Substitutions in a nanobody against a Bacteroidota nucleotidyl transferase domain

The target was a polymerase nucleotidyl transferase domain-containing protein from Bacteroidota, possibly a single domain of it.

Target sequence: MAPKVLNKAELLYCLSQNGKTIRSFGIERMYVFGSFVGDSKIKTNSDVDFVLEFKAGQKSFDNIVDLGDFLEQLLGRKVELLTRESLKSDTGKHILASSEEVSI

Starting nanobody, numbered sequentially like the target: QVQLVESGGGSVQAGGSLRLSCVASGDTSRIRVMGWFRQAPGKEREGVAALAILLNTTYYADSVKGRFTVSLDNAKNTVYLQMNSLKPEDTALYYCAAVNFYIDEALDPTWYRYWGQGTQVTVSA

Co-folded model of the target and the binder:
Amino acid sequence: MAPKVLNKAELLYCLSQNGKTIRSFGIERMYVFGSFVGDSKIKTNSDVDFVLEFKAGQKSFDNIVDLGDFLEQLLGRKVELLTRESLKSDTGKHILASSEEVSI
Amino acid sequence: QVQLVESGGGSVQAGGSLRLSCVASGDTSRIRVMGWFRQAPGKEREGVAALAILLNTTYYADSVKGRFTVSLDNAKNTVYLQMNSLKPEDTALYYCAAVNFYIDEALDPTWYRYWGQGTQVTVSA
């Protein structure tokens, strides 16, 4: 069973240790937003929210699905995946502005 | 798993209106984008309209812009397609589809995981 990350420090460390695998799904850059980086209290059932930037030509259905499965196993939490390109609305722009790039 | 059931199809004269409904059931809390697609006999399935649920983003094929409106009733897990000023070329089997992540390729059927059985729309001259 994958251990559940409890806070931002554990989350960022775990991601940094798995950068090669994360990039193998075609990821160029990755950001975290939501309760793990904001002022909100992280709950037992809080999702981890990600914005994804793919390397050219590597954005695909299989890569997104497989990355999501990998991250859920890695972090012991459900994940929310947004592609950078989908953040065109005012809501999307606010999400991106409040996100933090993670070291991978 | 997610099940999608379309309704509201039928026959209408050109210039008329129809409203399609798609009710989602099952593990619906993870649905993020819902779309409407259509397929006429002998043609490829094509994207018509789609909605990214929490991002307030809608997508429309050029051929339906200004005539069709996609909307969501979150309380009923139902997406609607309001079709106004219908033309004979809108005649097709209309499908509802859904996927559990956010994508910008919302009118591309290869990005969708769950599909309904379709509802027939026939527009006579």
């Amino acid at each position: 069973m994958a251990p559940k990350v409890l806070n931002k420090a554990e989350l960022l460390y775990c991601l940094s240790q798995n950068g090669k695998t994360i990039r193998s799904f075609g990821i160029e850059r990755m950001y975290v937003f939501g309760s793990f980086v904001g002022d909100s209290k992280i709950k037992t059932n809080s999702d981890v929210d990600f914005v994804l930037e793919f390397k050219a030509g590597q954005k695909s259905f299989d890569n997104i699905v497989d990355l999501g499965d990998f991250l859920e196993q890695l972090l012991g939490r459900k994940v929310e995946l947004l592609t950078r390109e989908s953040l065109k609305s005012d809501t999307g722009k606010h999400i991106l502005a409040s996100s933090e790039e993670v070291s991978i | 798993q997610v099940q999608l059931v379309e309704s509201g199809g039928g026959s209408v004269q050109a210039g008329g209106s129809l409203r399609l409904s798609c009710v989602a059931s099952g593990d619906t809390s993870r649905i993020r984008v819902m779309g409407w697609f259509r397929q006429a006999p002998g043609k490829e399935r094509e994207g018509v309209a789609a909605l990214a649920i929490l991002l307030n983003t809608t997508y429309y094929a050029d051929s339906v812009k200004g005539r069709f409106t996609v909307s969501l009733d979150n309380a009923k897990n139902t997406v609607y397609l309001q079709m106004n000023s219908l033309k004979p070329e809108d005649t097709a089997l209309y499908y509802c589809a859904a996927v559990n992540f956010y994508i910008d390729e919302a009118l591309d059927p290869t990005w969708y995981r769950y599909w309904g059985q379709g509802t027939q729309v026939t527009v006579s001259a």

All structures and binding changes described here came from computational prediction, and none was observed experimentally.

The first candidate, D108Q, ranked about level with the starting nanobody, which remained the parent sequence. Neither aspartate nor glutamine at this CDR3 position kept in contact with the target, so the charge removed had no evident partner to lose.

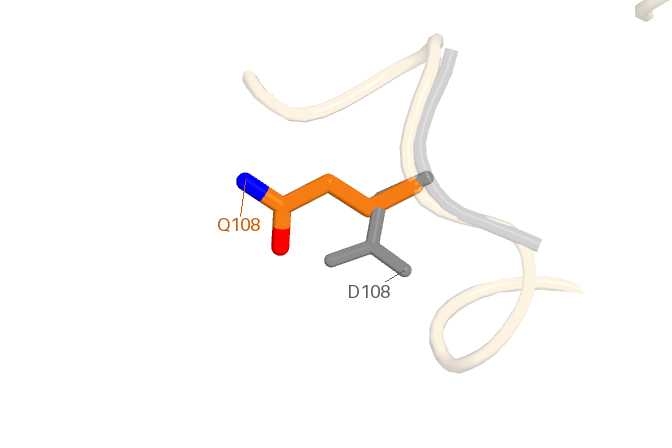
D108Q, with no target residue near enough to draw; close-ups show the old side chain in gray, the new in orange and target residues in blue. Each close-up shows one of several predicted models, with close polar atoms joined by dashes; a bond that most other predictions lack is treated as absent in the text.

V99I/D104Q, both in CDR3, ranked lower and was dropped. Val99 had only grazed target Phe61, and isoleucine made no lasting contact. Asp104 had rested against target Glu85 and Lys88 and formed a salt bridge with the lysine, whereas neutral glutamine kept only the Glu85 contact. The missing charge pair was a plausible cause, although the two substitutions were not separated.

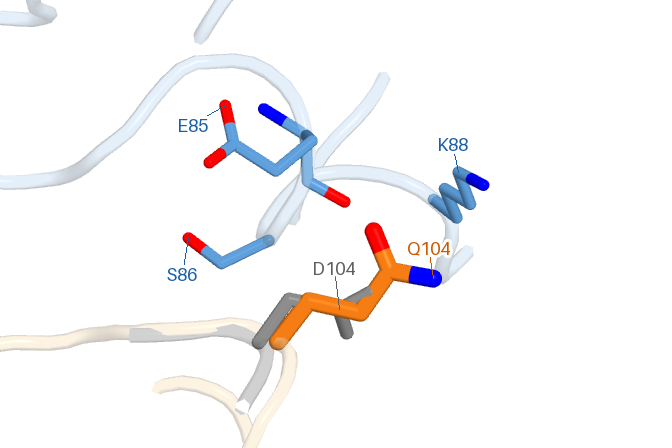
D104Q with target Glu85, Ser86 and Lys88.

D104T on its own also had a negative predicted effect. Threonine hydrogen-bonded to target Lys59 and lay against Glu85 and Ser86, but the salt bridge to Lys88 was gone. Nearby, binder Tyr102 lost its backbone hydrogen bonds to target Leu81 and Thr83. This suggested that the aspartate helped to seat the loop as well as supplying a charge, and it was retained.

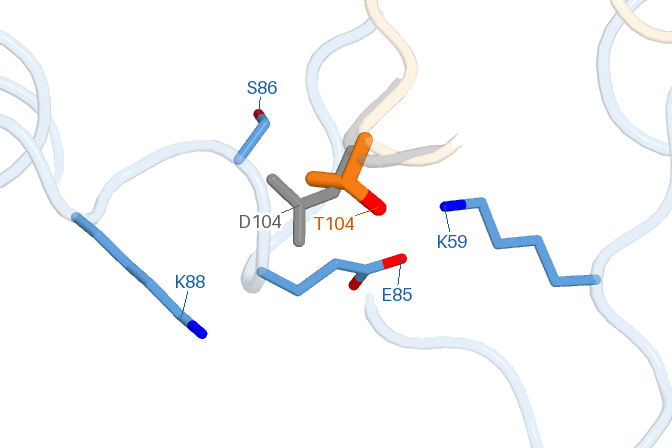
D104T with target Lys59, Glu85, Ser86 and Lys88.

With L54F/D104F the modelled interface deteriorated sharply, and the parent sequence was unchanged. In CDR2, Leu54 had brushed target Thr91, while phenylalanine found no stable partner and neighbouring Leu55 lost its contact with target Leu87. Phe104 still lay against target Glu85 and Lys88 but could not form a salt bridge. Either substitution could have contributed.

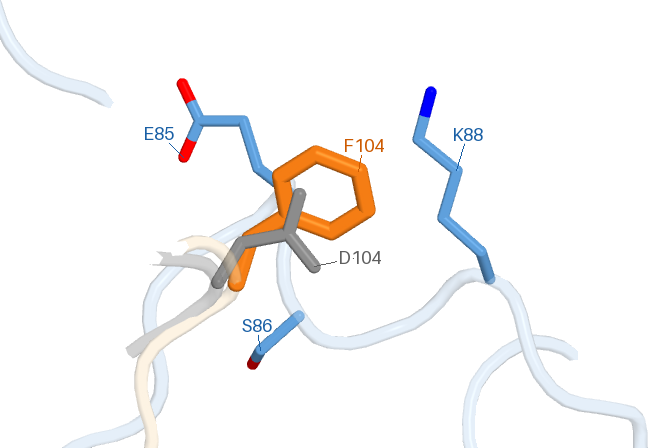
D104F with target Glu85, Ser86 and Lys88.

T57N/I103V was a better predicted binder and became the parent sequence. Thr57 in CDR2 had made only glancing contact with target Ser86 and Ser89. Asparagine, whose amide reaches farther than the threonine hydroxyl, hydrogen-bonded to the backbone of Ser86 and settled against Lys88. In CDR3, valine lightly touched target Ile64, Thr83 and Ser86, just as Ile103 had. The new hydrogen bond was the most visible difference, but neither substitution was tested alone.

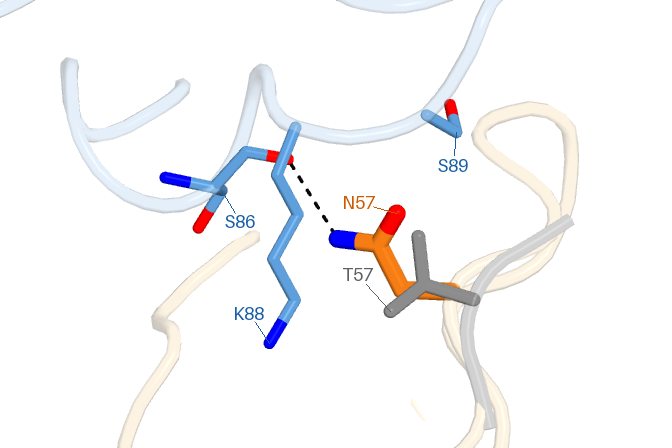
T57N with target Ser86, Lys88 and Ser89.

The next candidate added V33I in CDR1 and ranked higher, so it was carried forward too. Neither residue at position 33 held a contact with the target. Elsewhere, binder Val103 now sat against target Thr83, and binder Glu105 was no longer close to the like charge of target Glu85. The extra methylene may have adjusted how CDR3 lay, which would make the benefit indirect.

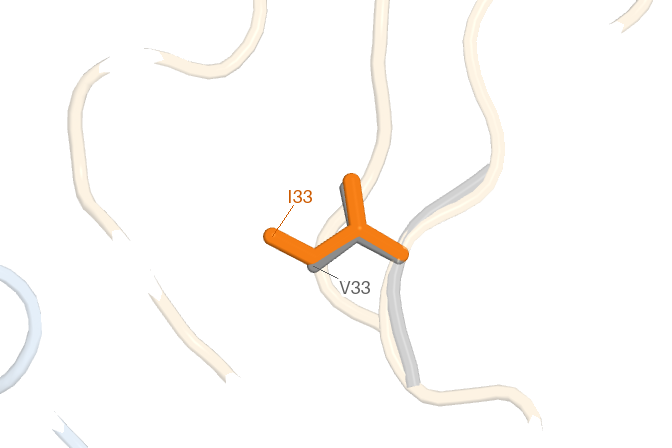
V33I, with no target residue near enough to draw.

The predicted effect of W111E was strongly negative, and the candidate was discarded. Trp111 in CDR3 had covered target Lys59, Ser60, Phe61 and Ile64. With glutamate, the nanobody could not be placed reliably on the target, so no new contacts could be read. A carboxylate was probably a poor replacement for a ring over this partly hydrophobic patch, even with a lysine nearby.

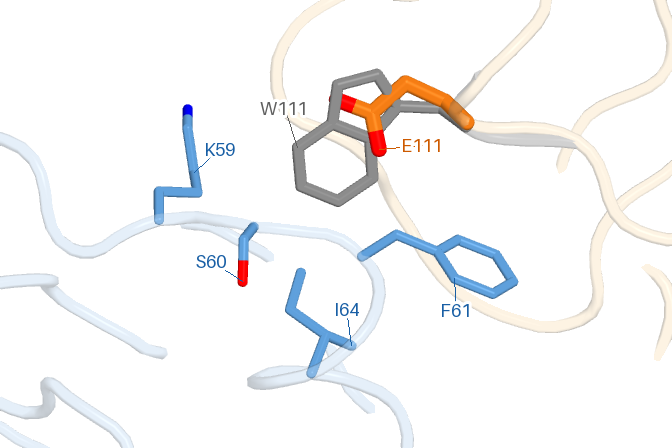
W111E laid onto the parent's pose, with target Lys59, Ser60, Phe61 and Ile64.

L55I in CDR2 gave a poorer predicted binder and was not kept. Leu55 had nestled against target Leu82, Ser86 and Leu87, with a backbone hydrogen bond to Ser89. Isoleucine preserved that bond and the Ser86 contact but missed both leucines, perhaps because it branches closer to the backbone. Binder Arg30 also lost a salt bridge to target Asp47, binder Tyr59 left target Lys88, and binder Glu105 again approached target Glu85.

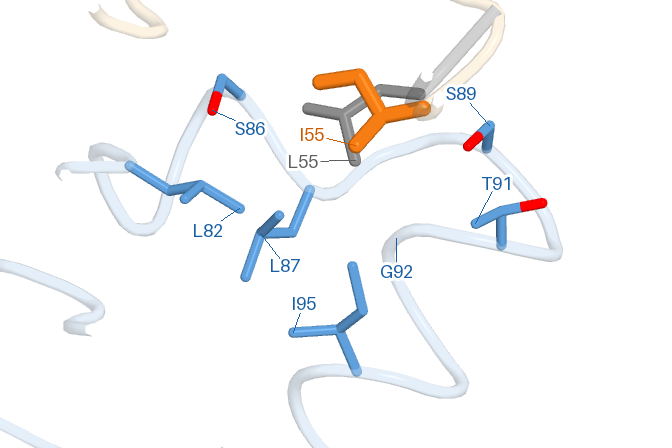
L55I with target Leu82, Ser86, Leu87 and Ser89 among its neighbours.

Y59I/Y102F ranked much lower, leaving the parent sequence in place. Tyr59 in CDR2 had leaned on target Lys88, a contact that isoleucine did not maintain. Phe102 reproduced the interactions of Tyr102, including backbone pairing with target Leu81 and Thr83 and contact with Leu82. Elsewhere, binder Leu55 lost target Leu82, and binder Arg30 lost both its Asp47 salt bridge and its hydrogen bond to the target's Val79 backbone. The local changes pointed toward position 59, without excluding a role for the Tyr102 hydroxyl.

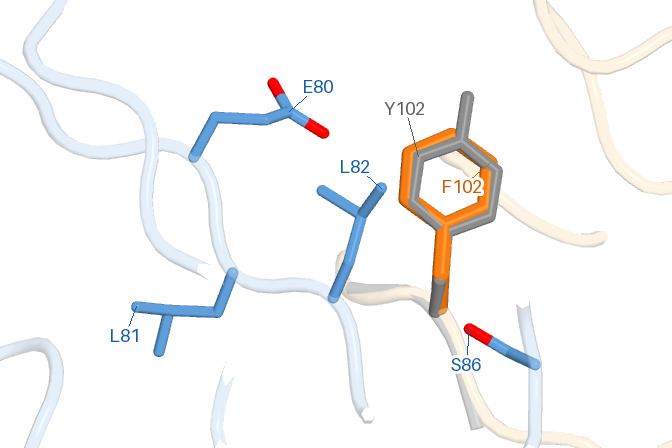
Y102F with target Glu80, Leu81, Leu82 and Ser86.

D104Y made the modelled interface deteriorate markedly and was rejected. In this parent, Asp104 touched target Glu85 and Ser86 and paired with Lys88. Tyrosine lay against Glu85 and Lys88 without the salt bridge, binder Asn57 came away from Lys88, and binder Arg30 lost its bonds to target Asp47 and Val79. As with the other neutral replacements, surface contact apparently did not make up for the charge.

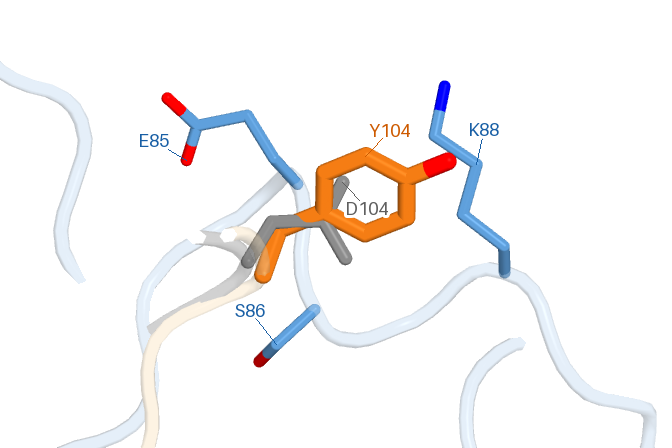
D104Y with target Glu85, Ser86 and Lys88.

F101Y in CDR3 was a much poorer predicted binder, so phenylalanine stayed. Phe101 had sat against the target's helical residues Phe61, Ile64 and Val65. Tyrosine kept the latter two and reached Leu81 but lost Phe61. Binder Glu105 gained contact with target Lys59, while Arg30 again let go of target Asp47 and Val79. A hydroxyl is costly to bury without a partner, and it may have displaced the ring within this nonpolar site.

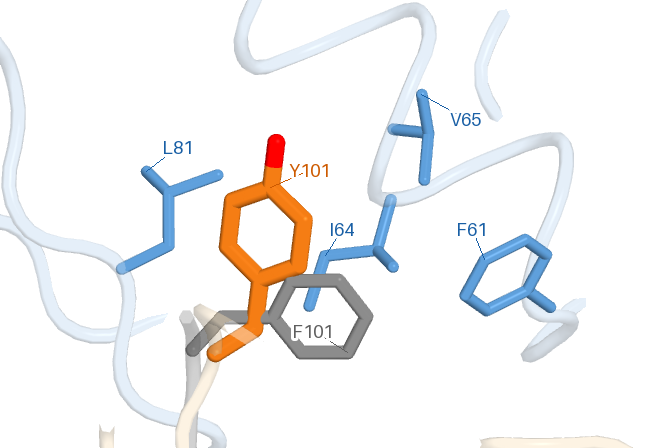
F101Y with target Phe61, Ile64, Val65 and Leu81.

For L55M the predicted effect was heavily negative, and leucine was retained. Methionine kept the target's Leu87 and the backbone bond to Ser89, and extended to Ile95, but gave up Leu82 and Ser86. Binder Tyr59, Val103 and Asp104 lost their respective contacts with target Lys88, Thr83 and Ser86, although Glu105 gained target Lys59. The longer side chain seemed to shift the surrounding interface, so hydrophobicity alone was insufficient here.

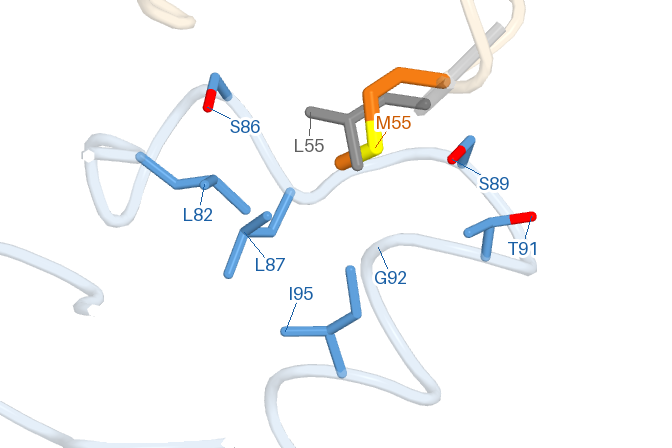
L55M with target Leu82, Ser86, Leu87 and Ile95 among its neighbours.

The modelled interface improved with W111F, and this candidate became the parent sequence. Phenylalanine covered the same target residues as tryptophan: Lys59, Ser60, Phe61 and Ile64. Binder Glu105 gained contact with target Lys59, whereas Arg30 lost its bond to the target's Val79 backbone and Phe101 lost target Val65. The smaller ring may have fitted the patch more easily, but these mixed changes did not clearly explain the gain.

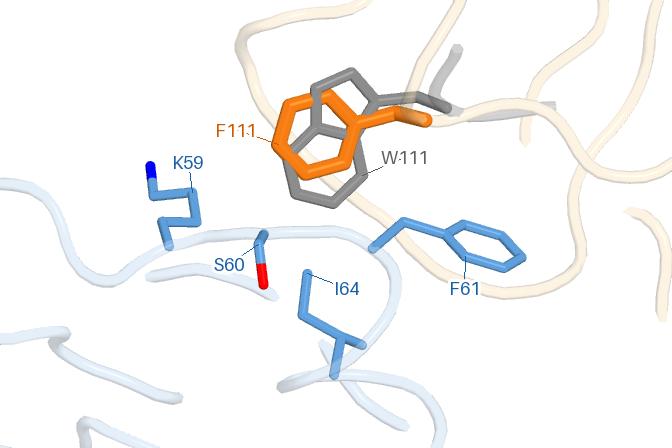
W111F with target Lys59, Ser60, Phe61 and Ile64.

D104E/F111L ranked far lower and was abandoned. No dependable binding orientation emerged to replace the one in which Asp104 paired with target Lys88 and Phe111 covered the patch around target Phe61. Glutamate kept the charge but added length, and leucine stayed hydrophobic but lacked a ring. The result could not be assigned to either.

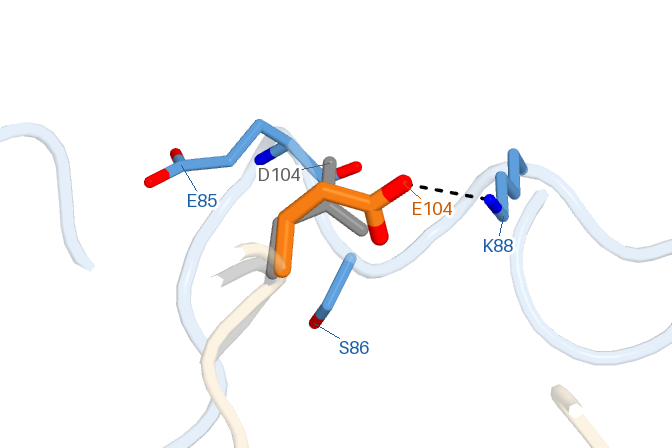
D104E with target Glu85, Ser86 and Lys88.

L55Y also proved a far poorer predicted binder and was set aside. Tyrosine retained the target's Leu82 and the Ser89 backbone bond, but exchanged Ser86 and Leu87 for Thr91 and Ile95. Binder Asn57 and Tyr59 both lost target Lys88, and Asp104 lost target Ser86. Like isoleucine and methionine, it failed to touch Leu82, Ser86 and Leu87 together, suggesting that the site selected for leucine's shape.

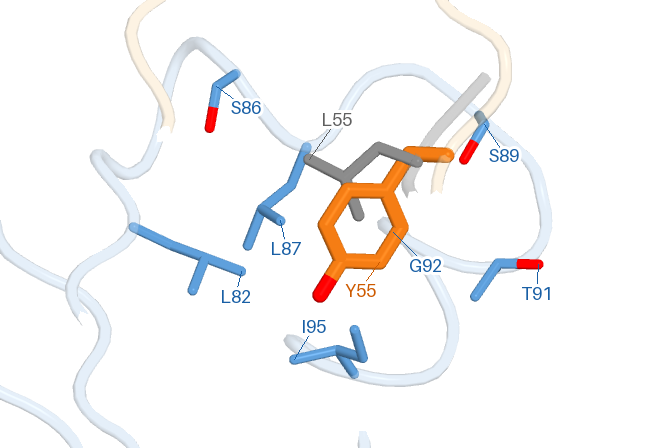
L55Y with target Leu82, Ser86, Leu87, Thr91 and Ile95 among its neighbours.

F101I/Y112I, both in CDR3, had a large negative predicted effect and was not adopted. Phe101 had spanned target Phe61, Ile64 and Leu81, whereas isoleucine reached only Ile64. The faint contact of Tyr112 with target Phe61 disappeared. Binder Arg30 lost target Asp47 and Lys78, Tyr59 lost target Lys88, and Glu105 moved near target Glu85. Reduced hydrophobic coverage at 101 was a likely contributor, though it was not isolated.

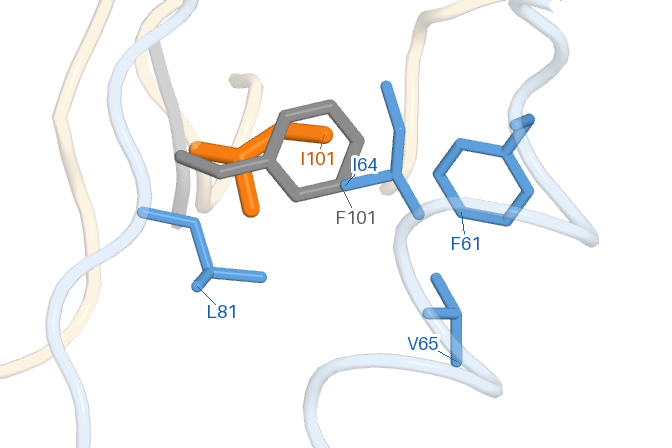
F101I with target Phe61, Ile64, Val65 and Leu81.

The best design overall carried V33I/T57N/I103V/W111F. It ranked far higher than the starting nanobody, and its interface was predicted with confidence.

Final sequence: QVQLVESGGGSVQAGGSLRLSCVASGDTSRIRIMGWFRQAPGKEREGVAALAILLNNTYYADSVKGRFTVSLDNAKNTVYLQMNSLKPEDTALYYCAAVNFYVDEALDPTFYRYWGQGTQVTVSA

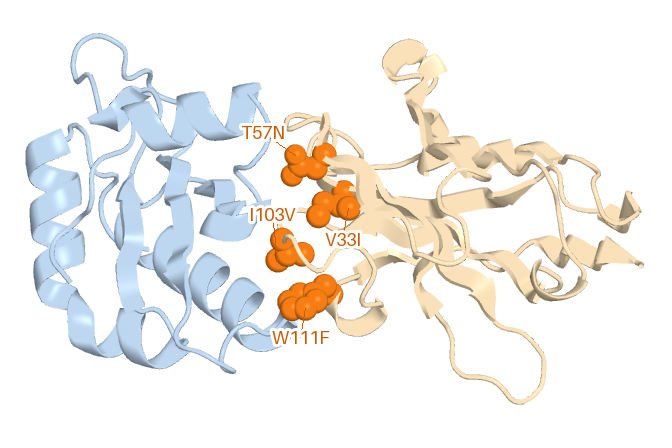
The final complex, with the target in pale blue, the binder in pale orange and side chains that differ from the start as orange spheres.

Against this target, the predictions favored closely fitting nonpolar side chains on two patches. Binder Phe101 and Phe111, joined by Arg113, covered the area around target Phe61, with both rings also touching Ile64. Binder Leu55 fitted against target Leu82, Ser86 and Leu87. Between these patches, binder Tyr102 paired through its backbone with target Leu81 and Thr83.

Among polar contacts, the predictions favored aspartate at binder position 104, opposite target Lys88. The best design also placed Asn57 and Tyr59 against that lysine, with Asn57 bonded to the target's Ser86 backbone. It retained salt bridges from binder Arg30, Arg32 and Glu105 to target Asp47, Glu80 and Lys59 respectively, although those binder positions were never varied. Isoleucine was preferred to valine at 33 despite making no direct contact. The changes to avoid, by these predictions, were neutralizing 104, putting an acid at 111, adding a hydroxyl at 101, and replacing Leu55 with a differently branched, longer or aromatic side chain.